# Mutating a minibinder against siroheme decarboxylase

The target was siroheme decarboxylase from Planctomycetota, possibly just one domain of it.

Target sequence: MDKIDSQILQELQYNFPLSERPYEVIAERLKISKEEIWNRVQMMLDNGIIRRMGASFDSNKLGFRSTLAAVSVAPDMVEHAAEIIGRFYEVTHSYLRNDVFNIWFTLIAIDDNRIEDILEQIRKSLSLERSEVLNLPMKRLFKLDARFCVP

Starting binder: QKKKSYLFTAHRDDDGTLVIMVFDASNQPDRLSNSDKQDDIDKAIAVLRSLMSDPKFRPRAREVIKEIEELL

Co-folded model of the target and the binder:
Amino acid sequence: MDKIDSQILQELQYNFPLSERPYEVIAERLKISKEEIWNRVQMMLDNGIIRRMGASFDSNKLGFRSTLAAVSVAPDMVEHAAEIIGRFYEVTHSYLRNDVFNIWFTLIAIDDNRIEDILEQIRKSLSLERSEVLNLPMKRLFKLDARFCVP
Amino acid sequence: QKKKSYLFTAHRDDDGTLVIMVFDASNQPDRLSNSDKQDDIDKAIAVLRSLMSDPKFRPRAREVIKEIEELL
């Protein structure tokens, strides 16, 4: 963990911005790009640094966007589609269902435009119609932790 | 009028925090099985009801159940 990562953690824990897009405010404060803060935050989540620091982290509080997406592909294309989908760093989980929409995956991205861009790239790579791609935006996130309980 | 539709997921983070996510499926109701949607809702409610026995979580759990019921 370098000096910039430490500064980001300081902002998350002690100086969290009151903004619709807190990651942009933190990026401006630290004079780094919003893409850099995204990458560093994801790395710290992936390697467990945020959990070891005792912080309860919610990427949606930073203004990052989440969606549950799905595609409908022919059965013989499932392995290929999963490989294409898995190339995106923003894909956090994926799973198969026995359904018309047979590959489901979650995305966490810097904004909705990036989510739409990822889904369009997947659609084109798999030669799918728009009706063969689902985008179910996250509407609500509920976290139940004693530190964040309000009446 | 088009009926609102949601998909729920529930899990615990590594630190034990309960996380419930609600996804907007209103534009895609015919593409999801009703059984899958109902199972997700029942799972989320069951977890929340188990928290109602703990005074520390009871106010927040009650609030979340009410918000979920209002979405449905």

Every structure and every effect on binding described here was computed rather than measured.

## Trial 1: Asp15 and Val22

The first trial mutated the binder's aspartate 15 to serine and valine 22 to glutamine. Asp15 sat in a loop, near the like charge of target Asp145. Val22, on the binder's second strand, made backbone hydrogen bonds with target Lys139 and Arg140 and packed against Arg140 and Phe142.

The pair was predicted to reduce affinity, so the starting design remained the parent, the best design so far. Ser15 only grazed target Arg51 and Arg147, while Gln22 kept the backbone bonds but lost Phe142. Giving up that hydrophobic contact may have outweighed any relief from charge repulsion.

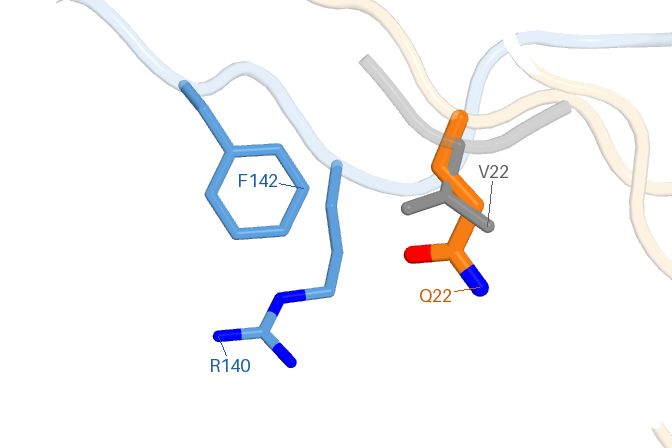
Valine 22 to glutamine beside target Arg140 and Phe142, with the old side chain gray, the new one orange and target residues blue. Only one of the repeated predictions is pictured each time, with dashes for its possible hydrogen bonds; only those that persist from model to model count as bonds in the text.

## Trial 2: Thr17 and Ile20

Threonine 17 became valine and isoleucine 20 became arginine, both on the second strand. Thr17 had touched target Lys143 and hydrogen-bonded to Asp145. Ile20 had paired with the backbone of target Phe142 and packed against that residue.

Modelling placed the variant far below the parent, with no reliable binding geometry. Valine cannot replace threonine's side-chain hydrogen bond, and arginine brings charge to a hydrophobic contact, so either could have been responsible.

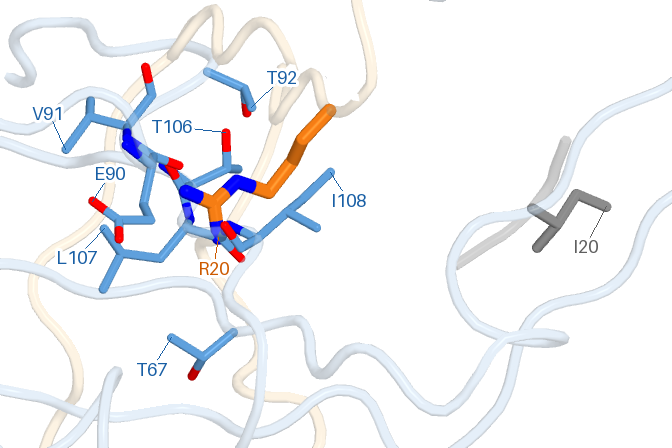
Isoleucine 20 to arginine, laid onto the parent's pose, with target residues including Thr67, Glu90 and Thr92.

## Trial 3: Leu7

Leucine 7, on the first strand and resting against target Leu68, was changed to lysine.

The variant was predicted to be about on par with the parent and was not kept. Lys7 touched target Leu68, Trp104 and Leu136, while binder Arg31 lost its hold on target Ser131. Lysine's long hydrocarbon stem could probably stand in for leucine.

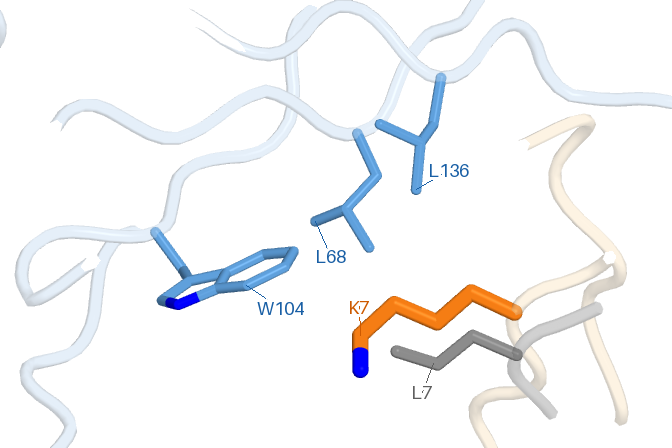
Leucine 7 to lysine, with target Leu68, Trp104 and Leu136.

## Trial 4: Phe23 and Leu32

This trial changed phenylalanine 23 to leucine and leucine 32 to lysine. From the second strand, Phe23 had reached target Thr67, Leu68, Leu136, Pro137 and Met138. Leu32, in the following loop, had lain against target Trp104.

With these swaps, the binder ended up far weaker in the prediction, and its placement was uncertain. A smaller side chain may have underfilled Phe23's broad hydrophobic site, or lysine may have suited Trp104 poorly.

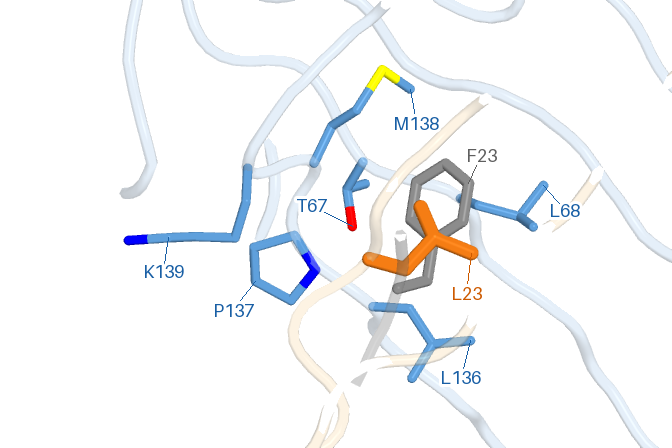
Phenylalanine 23 to leucine, with target Thr67, Leu68 and Leu136 through Lys139.

## Trial 5: Met21

Methionine 21, which packed from the second strand against target Met138 and Leu141, was shortened to alanine.

Set against the parent, this was a roughly equivalent binder by computation, and the parent stayed. Ala21 only brushed the target. Binder Pro29 picked up target Leu134, while binder Leu7 and Arg31 lost some packing. Methionine's bulk appeared dispensable despite its place in the interface.

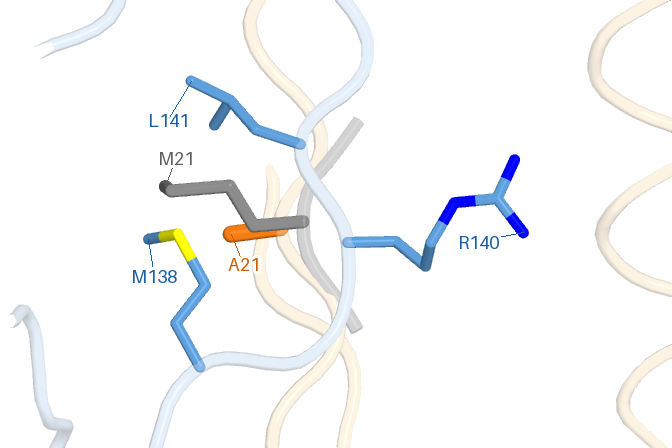
Methionine 21 to alanine, with target Met138, Arg140 and Leu141.

## Trial 6: Asp13 and Ile20

Aspartate 13 and isoleucine 20 were both changed to proline. Asp13, on the first strand, had no steady target contact, whereas Ile20 held target Phe142 through both backbone and side chain.

Predicted binding deteriorated sharply, leaving no trustworthy model of the complex. Proline lacks the amide hydrogen used in strand pairing and restricts the backbone, so either mutation could have disrupted the sheet.

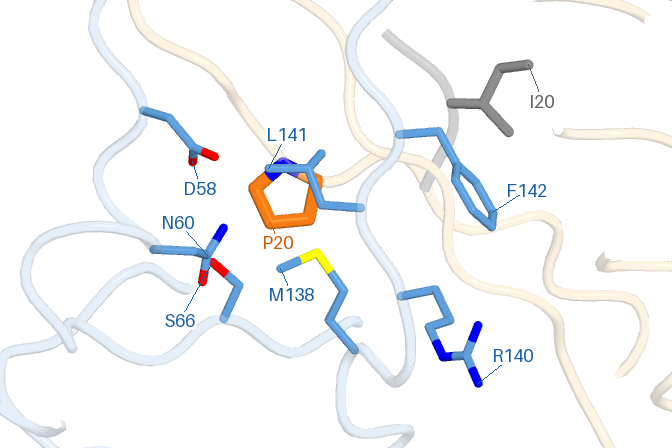
Isoleucine 20 to proline, laid onto the parent's pose, with target residues including Arg140, Leu141 and Phe142.

## Trial 7: Val22 and Leu48

Valine 22 to glutamine returned, now with leucine 48 to phenylalanine. Val22 had packed against target Arg140 and Phe142, and Leu48, on the first helix, against target Leu144.

The combination was computed to reduce affinity greatly, and the binder could not be placed with confidence. Gln22 had allowed a defined complex in trial 1, hinting that the larger ring at 48 added crowding, though it was never tested alone.

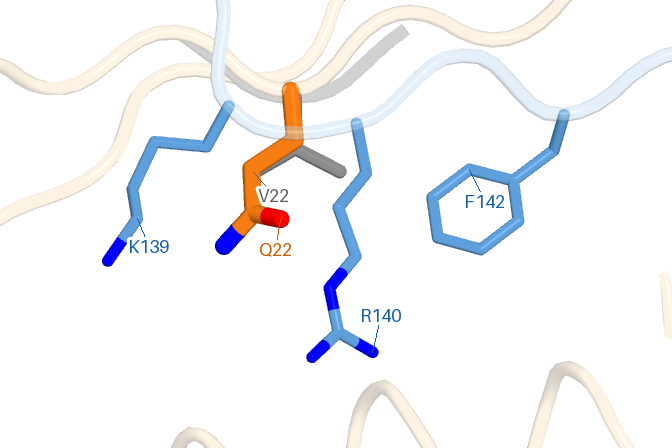
Valine 22 to glutamine, with target Lys139, Arg140 and Phe142.

## Trial 8: Gln28

Glutamine 28, a loop residue touching target Leu134 and Leu136, was mutated to tyrosine.

The prediction put this variant above the parent, and it became the new parent. Tyr28 retained both leucine contacts, packed against target Asn135 and hydrogen-bonded to its backbone. Tyrosine probably suited this stretch because it offers a flat ring for nonpolar surface along with a hydrogen-bonding hydroxyl.

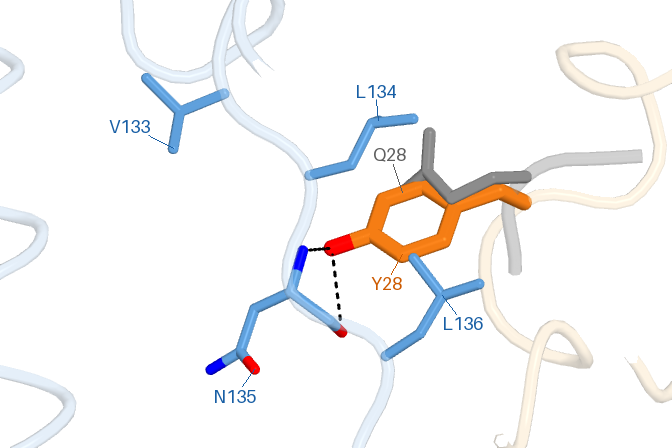
Glutamine 28 to tyrosine, with target Val133, Leu134, Asn135 and Leu136.

## Trial 9: Leu7 and Ile20

Leucine 7 became phenylalanine and isoleucine 20 became threonine. In this parent, Leu7 touched target Trp104 and Leu136, and Ile20 still paired with and packed against Phe142.

The variant was expected to be a much poorer binder, with no dependable docked structure. Threonine is branched like isoleucine but smaller and polar, so it may have covered Phe142 badly. The rigid ring at position 7 could also have been at fault.

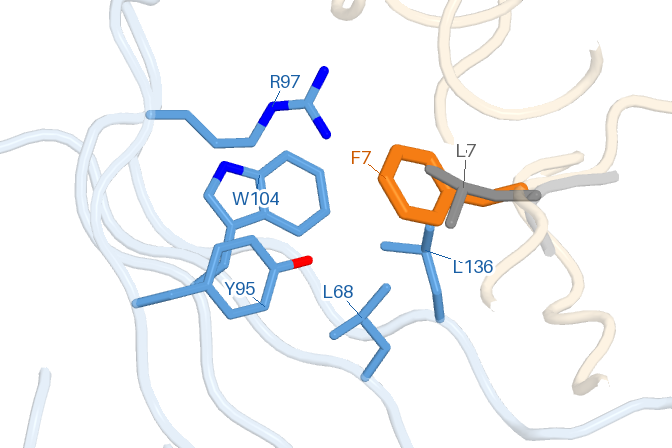
Leucine 7 to phenylalanine, with target residues including Leu68, Trp104 and Leu136.

## Trial 10: Asp24 and Leu51

The mutations were aspartate 24 to tyrosine and leucine 51 to serine. Asp24 ended the second strand with a backbone bond to target Pro137, and Leu51 packed from the first helix against target Leu144.

These swaps left the binder weaker in the model. Tyr24 kept the backbone bond, packed along target Pro137 through Lys139 and hydrogen-bonded to Lys139, but Ser51 lost steady contact. The new interactions may not have repaid the lost cover over Leu144.

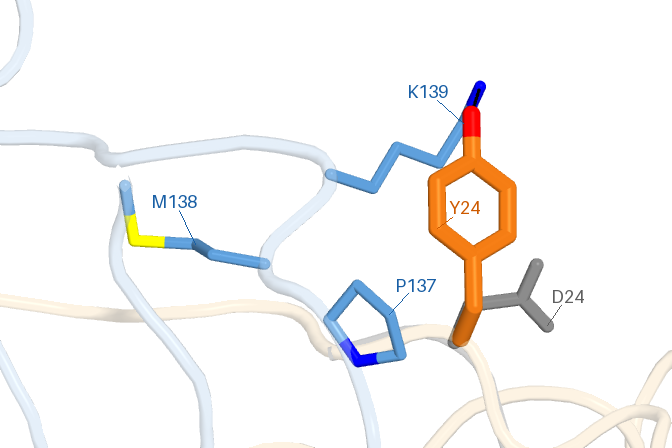
Aspartate 24 to tyrosine, with target Pro137, Met138 and Lys139.

## Trial 11: Phe57

Phenylalanine 57, on the second helix and touching target Asp145, was changed to threonine.

The variant was predicted to bind about as well as the parent and was not adopted. Thr57 met target Cys149 instead, and binder Val64 gained contact with Leu144. This small rearrangement suggested that the ring was not essential.

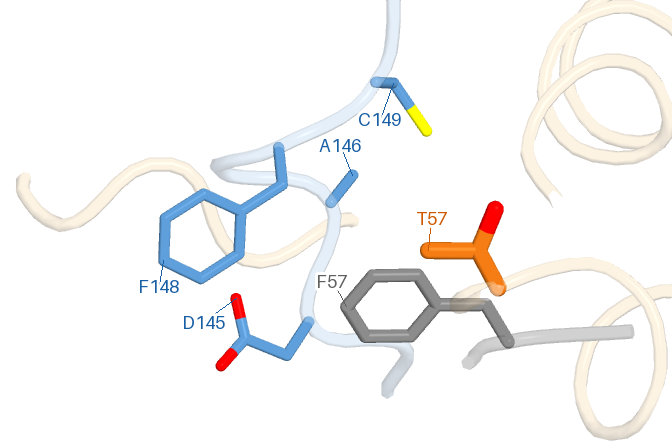
Phenylalanine 57 to threonine, with target Asp145, Ala146, Phe148 and Cys149.

## Trial 12: Ala10 and Arg31

Alanine 10 became serine and arginine 31 became lysine. Ala10, on the first strand, had no steady target contact. Arg31, in a loop, touched target Phe101 and hydrogen-bonded to the backbone of Ser131.

Predicted binding improved, and both mutations were carried forward. Ser10 made no steady contact either, and Lys31 kept Phe101 but lost the hydrogen bond. Elsewhere, binder Arg60 gained a bond to the backbone of target Lys143. These contacts did not clearly explain the gain.

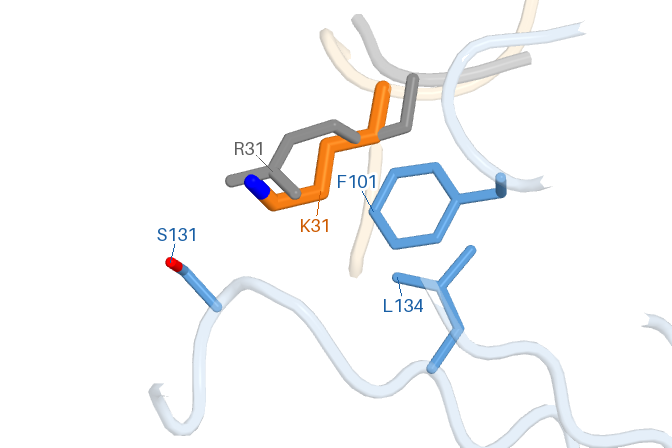
Arginine 31 to lysine, with target Phe101, Ser131 and Leu134.

## Trial 13: Val19 and Pro59

Valine 19 was changed to threonine and proline 59 to lysine. Val19 lay on the second strand against target Lys143, while Pro59, in the second helix, had no steady target contact.

The pair enhanced computed affinity and became the new parent. Thr19 still touched Lys143, Lys59 stayed clear of the target, and binder Asp15 gained a salt bridge to target Arg147. Threonine may have suited its charged neighbor, or removing proline may have eased the helix, but the effects could not be separated.

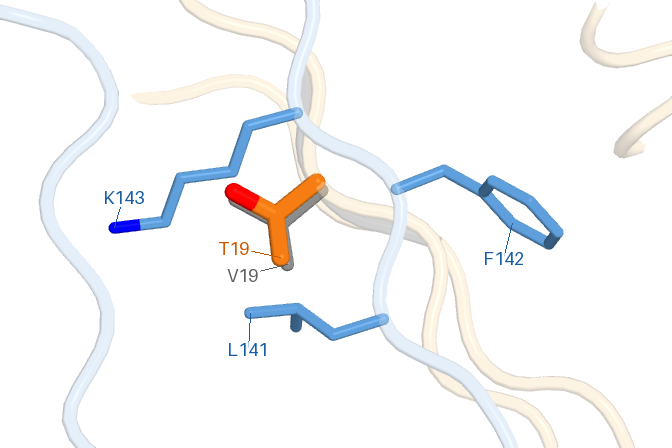
Valine 19 to threonine, with target Leu141, Phe142 and Lys143.

## Trial 14: Asp40 and Ser53

On the first helix, aspartate 40 became phenylalanine and serine 53 became lysine. Asp40 had just grazed target Arg97, and Ser53 had no lasting contact.

Modelling ranked the variant below the parent. Phe40 packed against Arg97 and binder Asp36 formed a salt bridge with it, while Lys53 stayed off the target. Despite the added contacts, removing a negative charge near that arginine may have been costly.

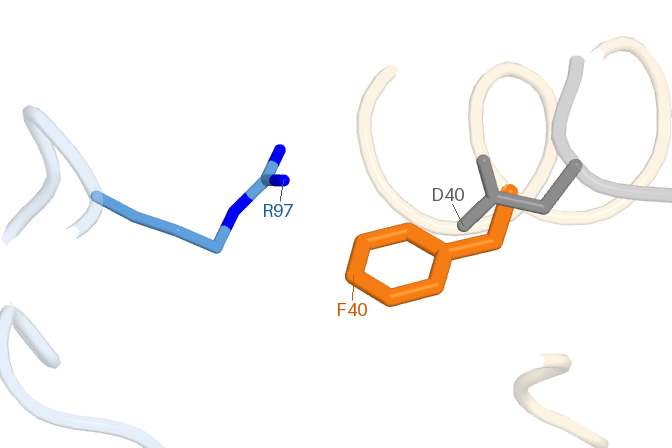
Aspartate 40 to phenylalanine, with target Arg97.

## Trial 15: Asp13 and Asp24

Aspartate 13 was changed to glutamate and aspartate 24 to arginine. In this parent, Asp13 formed a salt bridge with target Arg51, and Asp24 bonded to the backbone of Pro137 and touched Lys139.

This was predicted to be a far poorer binder. Glu13 lost the salt bridge and only brushed target His93. Arg24 lost the backbone bond and placed a positive charge beside Lys139. Both mutations plausibly worsened the charge matching.

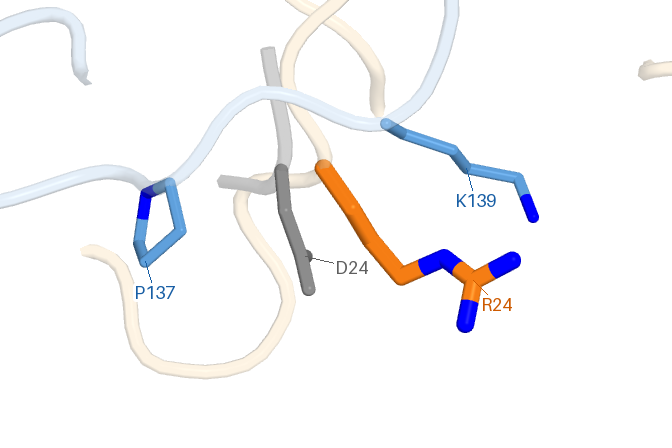
Aspartate 24 to arginine, with target Pro137 and Lys139.

## Trial 16: Asp40

Aspartate 40, in light contact with target Arg97, was mutated to phenylalanine alone.

The binder again came out weaker in the prediction. Phe40 packed against Arg97 and the first strand gained contacts, but binder Asp15 lost its salt bridge to target Arg147. Phe40 was therefore unfavorable without Lys53, perhaps because Arg97 preferred an acidic neighbor.

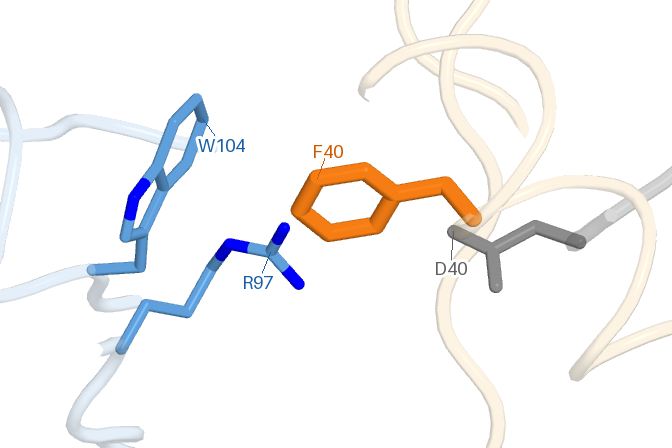
Aspartate 40 to phenylalanine, with target Arg97 and Trp104.

## The final design

The best design came from trial 13 and carried Ser10, Thr19, Tyr28, Lys31 and Lys59. It was predicted to bind far better than the start, with a confidently modelled interface.

Final binder: QKKKSYLFTSHRDDDGTLTIMVFDASNYPDKLSNSDKQDDIDKAIAVLRSLMSDPKFRKRAREVIKEIEELL

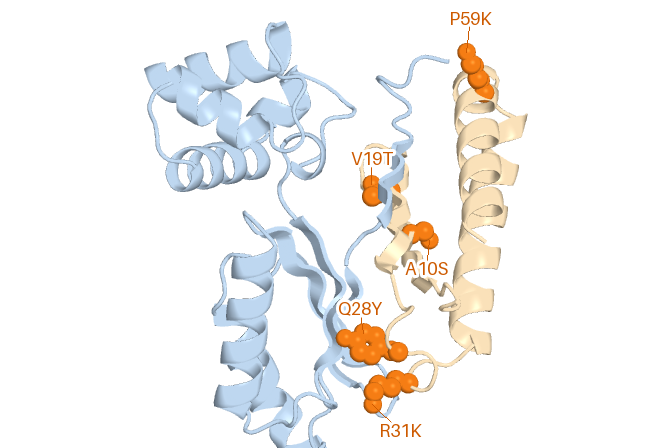
The final complex, with the target pale blue, the binder pale orange and side chains that differ from the start as orange spheres.

## What this target wants

The predictions favored a binder strand, here residues 18 to 24, paired with the target's backbone from Pro137 to Leu144 and supported by hydrophobic side chains. Binder Ile20 and Val22 covered target Phe142, Phe23 filled the patch around Leu68 and Leu136, Leu32 met Trp104, and Leu48 and Leu51 lay near Leu144. Every variant altering these residues fared worse, although each carried a second mutation. Positions 7, 21 and 57 were more forgiving.

The clearest single gain was tyrosine at binder position 28, packing along target Leu134 through Leu136 and bonding to the backbone. The models also favored acidic partners for the target's arginines, with binder Asp13 and Asp15 at Arg51, Asp15 at Arg147, Glu67 at Arg140 and Asp40 near Arg97.

They argued against proline in the strands, polar replacements in the hydrophobic core of the interface, positive charge beside target Lys139, and phenylalanine at binder position 40, where extra contacts still came with weaker predicted binding.